# Mutating an antibody against an eL8-family protein

The target is a ribosomal protein eL8/eL30/eS12/Gadd45 domain-containing protein from Eubacteriales.

Target sequence (residues unprefixed): MQKSKFRSYMGFAARSKNIQVGYNTALVLIANKKVKLLLIAEDVGDNTKKKLTQKCVTNNIKYRVFGKASELSHMTGNVDKGVFAIMDKEFAESICKEIDLIQSEREVSNGS

Starting antibody Fv (heavy chain H: and light chain L:, each numbered sequentially): VH: EVQLVQSGAEVKKPGESLKISCKGSGYDFTIFNLGWVRQMPGKGLEWMGYILLLQDETRYSEKFKVQVTISADKSISTAYLQWSSLKASDTAMYYCARVLLGSIPRQYFRVWGQGTLVTVSS VL: DIVMTQTPLSLSVTPGQPASISCRSSQSLVDSDGDTFLHWYLQKPGQSPQLLIYEGSNRASGVPDRFSGSGSGTDFTLKISRVEAEDVGVYYCMQTFNDQHTFGQGTKVEIK

Folding the sequences together gives this model.
């Protein structure tokens, strides 16, 4: 399964209390520069994506838009959450690498 | 199957306007950033700027910010590079490229378009 | 702006031999968290550029193991352990440490 390592890292990060969830929580943590990776579900509303990612750019916080809110919530033991702040650098790096690997496997070299 | 397909080559005269396009397919166009790179004949690469589609913001190289306009139409998954008045020195190959990461400064180009050759001559 | 200087500007290599390209920046490209903002591209003859190495040392998807990136601070190196005919082209480093991204001037690699 292309997502099996991603799912494992998300679950483990959540169980070890390295993920904070929710829009308002994320805004506070981004402003305080506590977030190592902000993960936003693809199906979160456009306004929410815009506001959160603007805060990330302003505060030099890494972010990804990936996955469905229902799946991400399930992986992390949550319900109806679309915004996940990863607070640990090693988890953030592992999760980013898995997201990027999944997305790059779908990419076709254009122009080469 | 992520692709960036650019509009065809252009032959223009100084003073004319021009808008070239870059259409993204195979992915959600709005959740990635898209940048423009110039390559003058026989020269290296120059970063021109990019559009942050989620944020509805544009960032420009200081060299180019007065010379070009970067824009997009999200409804047709297309970004644009536009000149109001071309100069002979604008003769170059122009590439669009997609950035996976949205936060500055981690903007590096993973997927590139095929390029659009713009020739501006009297 | 951050000036990026590549050496050599041209390199002629016997097939199967190693090659090394240096990229030097006018200021550090590594932040306080240890993250590196230096990337490498290859432009093969008549083609669009393609990403080889991102964030100092990470190979992009589909890039052969013979390519490696290293370095820190202001000095970065791209190495090809065994040059092949398909490796000909112009190699560029690029910094994204600040909001004025700059490329090196390029290093042309040819087969002897």
């Amino acid at each position: 399964m292309q997502k099996s390592k991603f799912r494992s890292y998300m679950g483990f990060a959540a169980r070890s209390k390295n993920i904070q969830v929710g829009y308002n929580t994320a805004l506070v943590l981004i402003a305080n520069k506590k977030v190592k990776l902000l993960l936003i579900a693809e199906d979160v509303g456009d306004n929410t994506k815009k506001k959160l990612t603007q805060k990330c750019v302003t505060n030099n916080i890494k972010y990804r838009v990936f996955g469905k809110a229902s799946e991400l919530s399930h992986m992390t033991g949550n319900v109806d959450k679309g915004v996940f702040a990863i607070m640990d650098k090693e988890f953030a790096e592992s999760i980013c690498k898995e997201i990027d690997l999944i997305q790059s496997e779908r990419e076709v070299s254009n122009g080469s | 199957e992520v692709q960036l397909v650019q509009s065809g080559a252009e032959v223009k005269k100084p003073g004319e306007s021009l808008k070239i396009s870059c259409k993204g397919s195979g992915y959600d166009f709005t959740i990635f950033n898209l940048g423009w790179v110039r390559q003058m004949p026989g020269k290296g690469l120059e970063w021109m700027g990019y559009i942050l589609l989620l944020q509805d913001e544009t960032r420009y190289s200081e060299k180019f910010k007065v010379q070009v306009t970067i824009s997009a139409d999200k409804s047709i998954s297309t970004a644009y590079l536009q000149w109001s008045s071309l100069k002979a020195s604008d003769t170059a190959m122009y590439y669009c490229a997609r950035v996976l990461l949205g936060s500055i400064p981690r903007q590096y180009f993973r997927v590139w378009g095929q390029g659009t050759l713009v020739t501006v001559s009297s | 702006d951050i000036v990026m200087t590549q050496t050599p500007l041209s390199l002629s290599v016997t097939p199967g031999q190693p090659a090394s390209i240096s990229c030097r920046s006018s200021q550090s490209l590594v932040d306080s968290d240890g993250d590196t903002f230096l990337h490498w591209y290859l432009q093969k003859p008549g083609q669009s550029p393609q990403l080889l190495i991102y964030e100092g040392s990470n190979r992009a998807s589909g890039v052969p193991d013979r390519f490696s990136g290293s370095g820190s601070g202001t000095d970065f190196t791209l190495k090809i352990s065994r040059v092949e005919a398909e490796d000909v082209g112009v190699y560029y480093c690029m910094q994204t440490f600040n909001d004025q991204h700059t490329f090196g001037q390029g290093t042309k690699v040819e087969i002897k």

All structures and binding effects here are computed rather than measured.

## Heavy-chain loops and their light-chain neighbours

Is H:Q55L/H:Y108H a gain or a loss for binding? A large predicted loss against the starting design, our baseline. H:Gln55 hydrogen-bonds to Thr53, Gln54 and Tyr63, while H:Tyr108 only grazes Asp100. The mutant cannot be placed reliably on the target. Leucine's lack of a polar group may be responsible, but the two mutations are not separated.

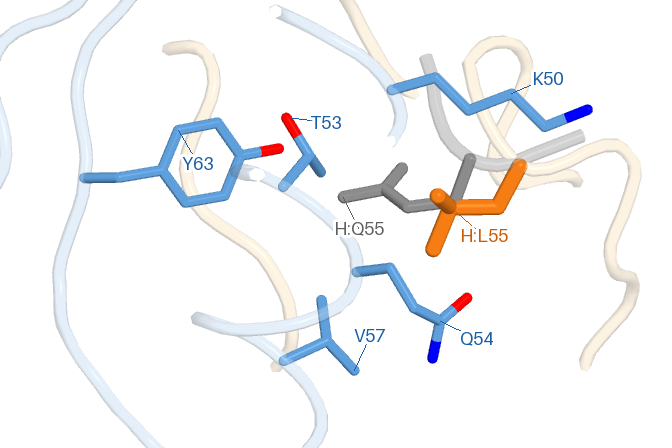
H:Q55L beside Thr53, Gln54 and Tyr63, with the old side chain gray, the new one orange and target residues blue. In every panel, a dashed line is a polar contact in that particular model; the text follows the consensus of the predictions, so the two can differ.

Is H:L101I/H:G102M an improvement over the baseline? Yes, a predicted improvement, and it becomes the baseline. H:Leu101 lies against Arg64, whereas H:Ile101 meets Asp100. Where glycine hardly reaches Tyr63, H:Met102 makes a backbone hydrogen bond to it and covers Arg64 and Val65, suggesting that a long, flexible side chain suits this strand. H:Phe32 also gains contact with Gln103, and L:Ser61 a hydrogen bond to Ser104.

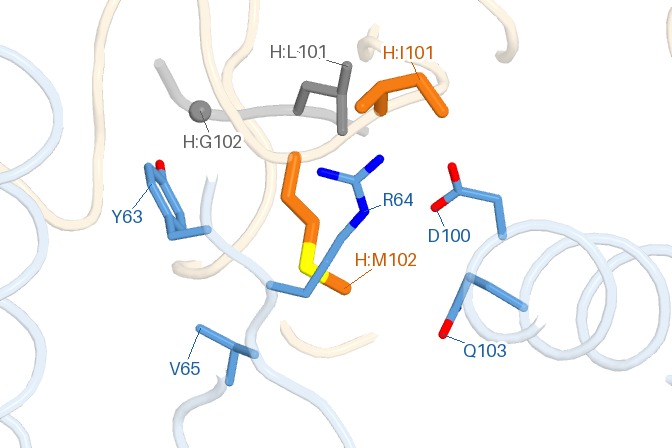
H:L101I/H:G102M with Tyr63, Arg64, Val65 and Asp100.

Would H:I31F/H:M102G bind better or worse than the baseline? Worse, by prediction. H:Phe31 keeps isoleucine's contact with Val65 and adds Glu42 and Lys49, but H:Gly102 retains only the backbone bond to Tyr63. The antibody shifts, losing packing against Lys50, Val57 and Asp100, which the ring's new contacts apparently cannot repay.

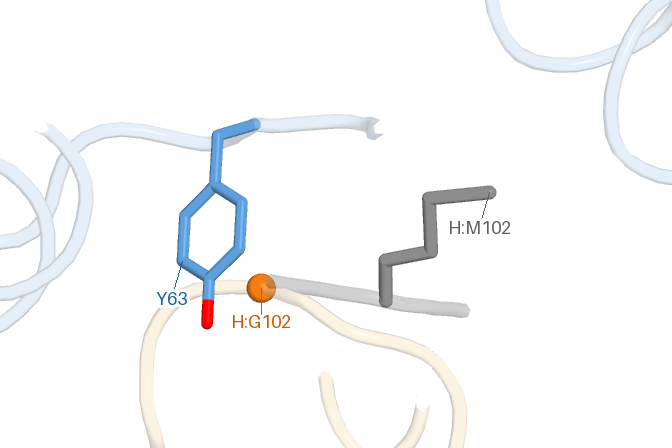
H:M102G near Tyr63, with the old binder laid onto the new pose.

Does H:M102L/L:D99Y undermine what the baseline does well? Yes, predicted binding falls sharply. H:Leu102 merely brushes Arg64, and H:Ser103 loses its hydrogen bond to that residue. L:Tyr99 skims Val57, where aspartate has no steady contact. Branched leucine may lack methionine's reach, though either mutation could be at fault.

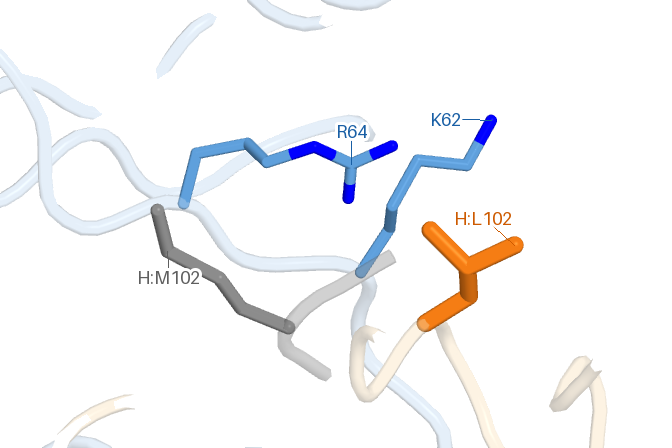
H:M102L near Lys62 and Arg64, with the old binder laid onto the new pose.

Does H:G26D/H:L54F bring a gain or a loss? A large computed loss. In the baseline, H:Gly26 grazes Asn110 and H:Leu54 rests against Lys49. The mutant has no dependable pose, so the added charge and added bulk cannot be judged separately.

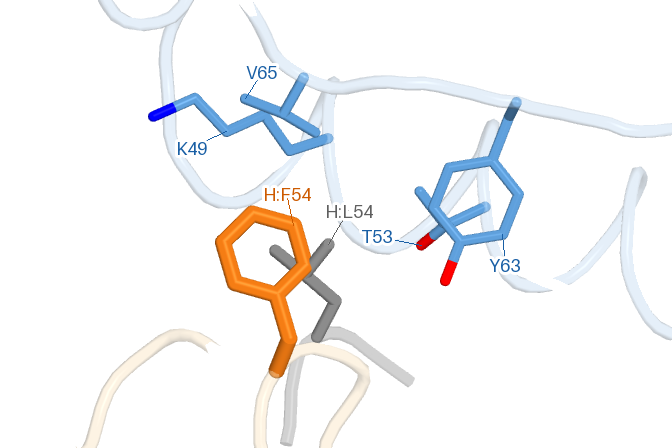
H:L54F among Lys49, Thr53, Tyr63 and Val65.

Does H:L54Y alone improve on the baseline? No, it is predicted to be a long step backward. Replacing the leucine against Lys49 again leaves the complex uncertain. Both aromatic replacements fare badly, suggesting too little room for a ring.

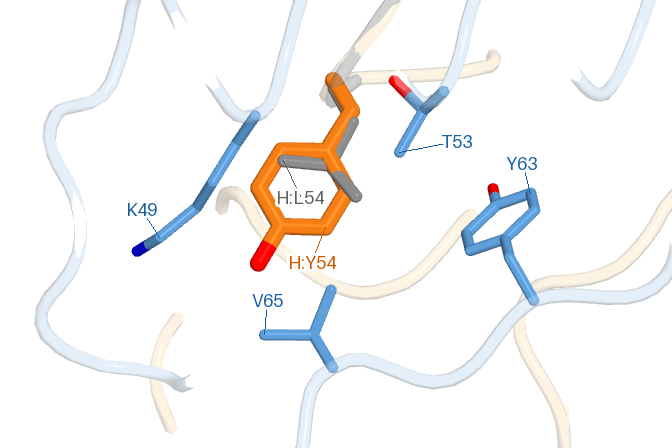
H:L54Y among Lys49, Thr53, Tyr63 and Val65.

## In and around CDR-H3

Would H:S103Y/L:S61H bind better or worse? Worse than the baseline, as modelled. H:Ser103 touches Tyr63 and hydrogen-bonds to Arg64, whereas tyrosine lies against Ile61 and Lys62. L:His61 trades serine's hydrogen bond to Ser104 for packing against Ser104, Glu105 and Val108. The extra surface seems a poor exchange for two hydrogen bonds.

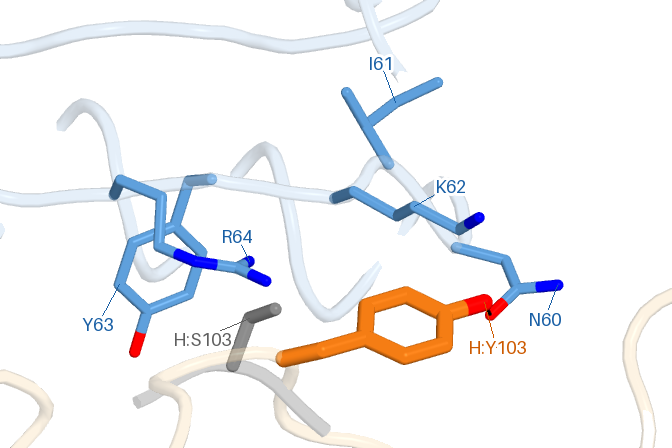
H:S103Y beside Ile61, Lys62, Tyr63 and Arg64.

Does H:R110A undermine the baseline? No, it builds on it, improving predicted binding, and is carried forward. H:Arg110 forms a salt bridge with Glu107 in the starting design, but by now only grazes Glu107 and Val108. Alanine makes no steady contact, and L:Ser61 loses its bond to Ser104. The contacts do not explain the gain; perhaps a bulky, poorly paired charge is a burden here.

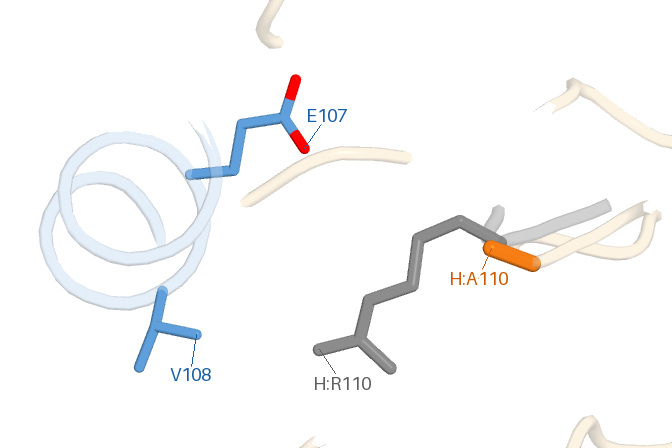
H:R110A near Glu107 and Val108.

Is H:T30S/H:M102G a gain or a loss against this new baseline? A large loss, by prediction. Neither H:Thr30 nor its serine replacement holds a target contact. Glycine gives up methionine's packing against Arg64 and Val65, making it the likelier cause, and H:Phe32 leaves Gln103.

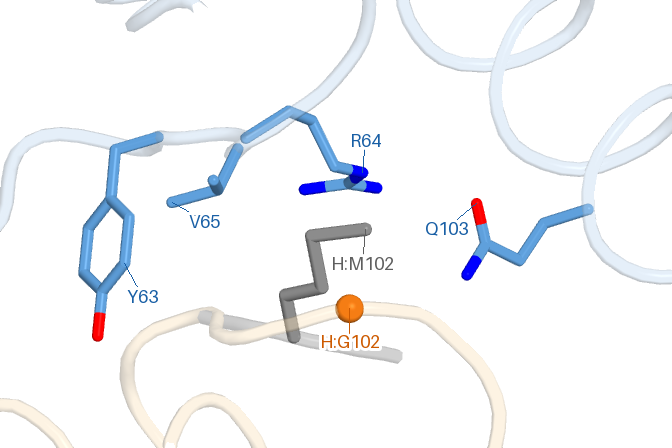
H:M102G with Tyr63, Arg64, Val65 and Gln103.

Is H:M102G by itself an improvement? No, computed binding is far worse. Glycine makes a backbone hydrogen bond to Tyr63 and H:Ile101 picks up Arg64, but methionine's cover of Arg64 and Val65 is gone. This mutant isolates the value of the H:Met102 side chain.

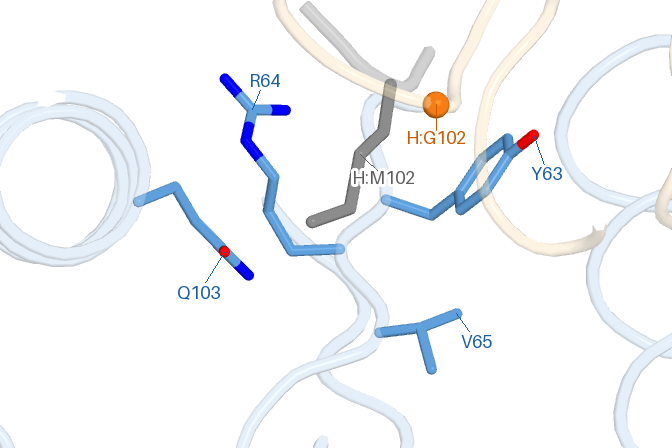
H:M102G beside Tyr63, Arg64 and Val65.

Would H:V99H bind better or worse than the baseline? It is expected to bind worse. Neither side chain steadily touches the target, yet H:Leu54 moves from Tyr63 to Thr53. A larger, polar residue at the base of CDR-H3 may disturb the loops indirectly.

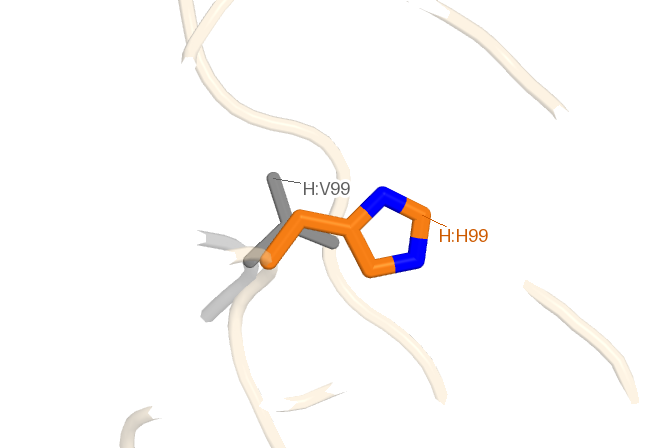
H:V99H, with no target residue close enough to draw.

Does H:T30S undermine the baseline? No, it keeps pace in the prediction, though it is not adopted. Neither residue engages the target, so threonine's extra methyl group seems dispensable. H:Glu1 loses contact with Gly111 at no evident cost.

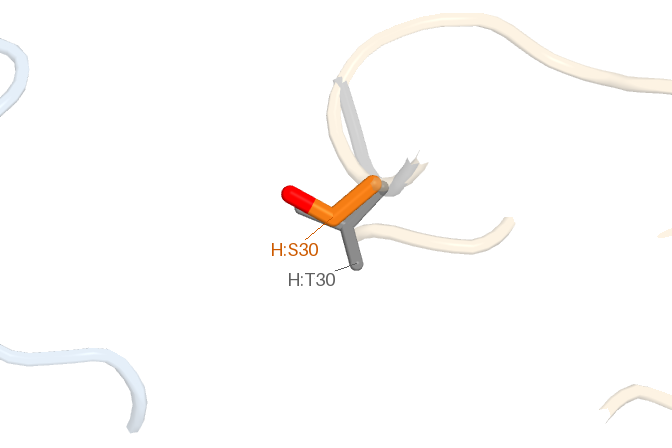
H:T30S, with no target residue close enough to draw.

Does H:M102F/H:I104A amount to a gain or a loss? A large modelled loss. The antibody shifts, and H:Phe102 brushes Val57 instead of covering Arg64 and Val65. H:Ala104 gives up isoleucine's packing against Val57 and scarcely reaches Lys62. A rigid ring and a shortened side chain may both spoil the fit.

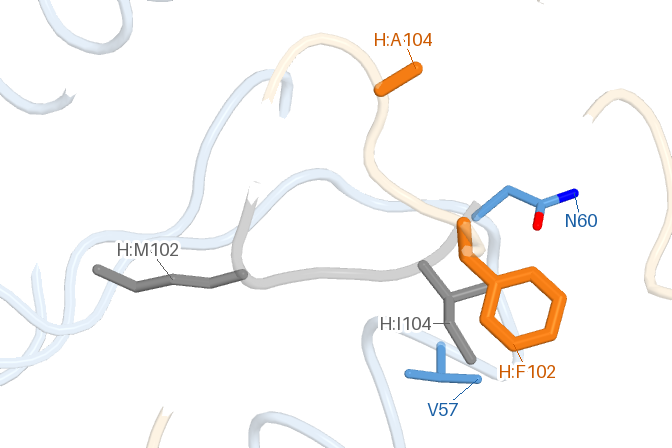
H:M102F/H:I104A near Val57 and Asn60, with the old binder laid onto the new pose.

## The surrounding loops

Is L:D33L an improvement over the baseline? No, it is a major predicted setback. L:Asp33 forms a salt bridge with Lys89, which leucine cannot do, and no reliable pose emerges. That charge pair probably helps anchor the light chain.

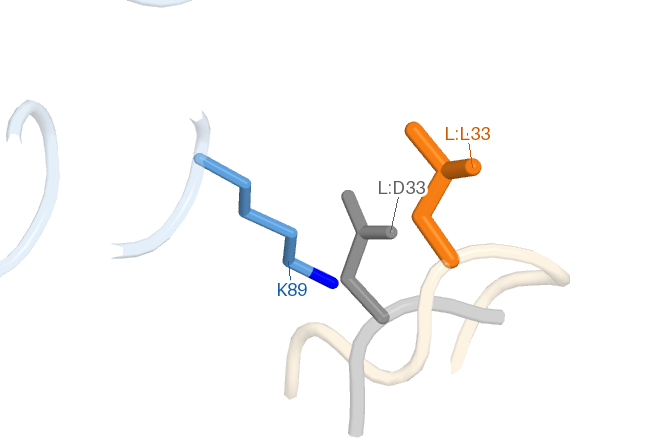
L:D33L beside Lys89.

Would H:Q55I bind better or worse? Far worse, as computed. Isoleucine lies against Lys50, Thr53 and Gln54 but lacks glutamine's hydrogen bonds to Gln54 and Tyr63 and its contact with Val57. The pose shifts, and H:Asp56 stops packing against Lys50. Together with the earlier leucine mutant, this suggests that hydrophobic contact alone is insufficient here.

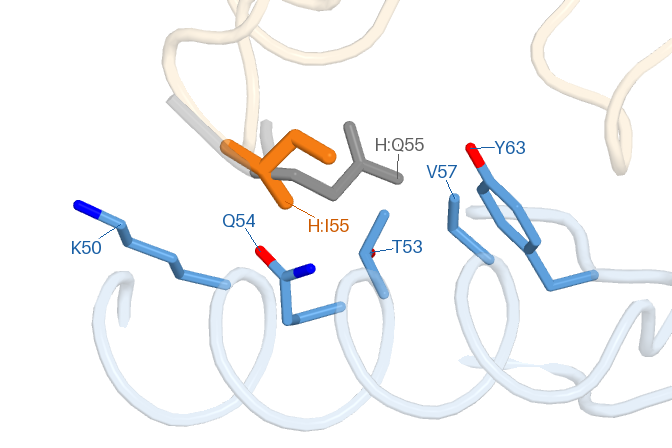
H:Q55I among Lys50, Thr53, Gln54, Val57 and Tyr63.

Does H:G26L/H:F32W undermine the baseline? Yes, it weakens predicted binding. H:Leu26 grazes Asn110 as glycine does, and H:Trp32 meets Gln103 as phenylalanine does. The added bulk finds no new partner, while H:Leu54 loses Tyr63. Neither mutation can be singled out.

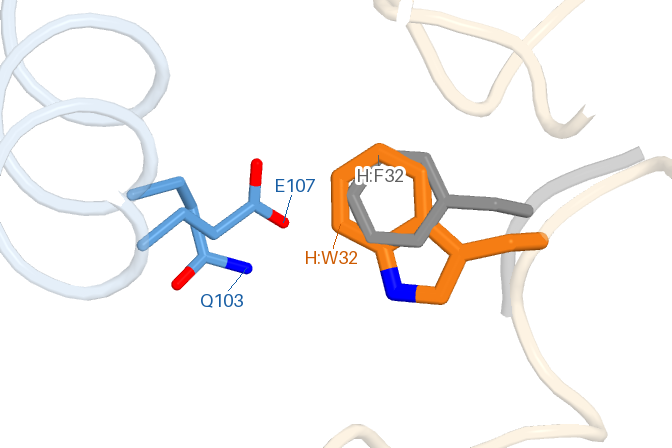
H:F32W near Gln103 and Glu107.

Is H:T30S/L:D99N a gain or a loss? A predicted loss. Neither position steadily touches the target before or after, so contacts offer no explanation. Since H:T30S alone is neutral, suspicion falls on removing the charge of L:Asp99.

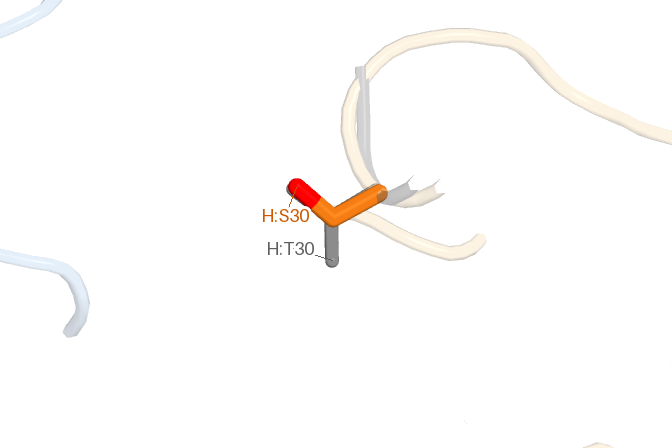
H:T30S, with no target residue within drawing range.

## The whole interface

The best design carries H:L101I/H:G102M/H:R110A. It is predicted to bind far better than the starting antibody, with moderate confidence in the modelled interface.

Its sequence: VH: EVQLVQSGAEVKKPGESLKISCKGSGYDFTIFNLGWVRQMPGKGLEWMGYILLLQDETRYSEKFKVQVTISADKSISTAYLQWSSLKASDTAMYYCARVLIMSIPRQYFAVWGQGTLVTVSS VL: DIVMTQTPLSLSVTPGQPASISCRSSQSLVDSDGDTFLHWYLQKPGQSPQLLIYEGSNRASGVPDRFSGSGSGTDFTLKISRVEAEDVGVYYCMQTFNDQHTFGQGTKVEIK

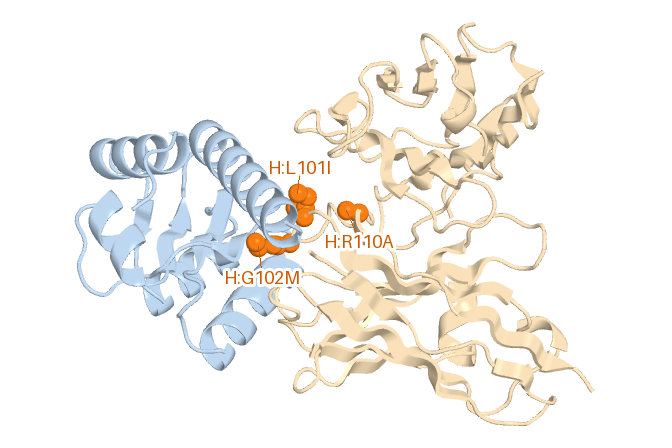
The final complex, with the target pale blue, the binder pale orange and side chains that differ from the start as orange spheres.

The predictions favor a binder that covers the target's Tyr63 to Val65 strand and the neighbouring Lys49 to Val57 helix. Along the strand, they favor long, flexible H:Met102 and, less certainly, small, hydrogen-bonding H:Ser103. Along the helix, they favor polar H:Gln55 and aliphatic H:Leu54, with H:Ile104 against Val57. Salt bridges surround this core: L:Asp33 with Lys89, and the untested H:Asp56 with Lys50, H:Arg98 with Glu107 and L:Asp35 with Lys62.

Away from direct contact, they favor small H:Ala110 and keeping H:Val99 and probably L:Asp99. They discourage aromatic rings in place of H:Leu54, removing the H:Met102 side chain, and trading the polar bonds of H:Gln55 or L:Asp33 for hydrophobic bulk.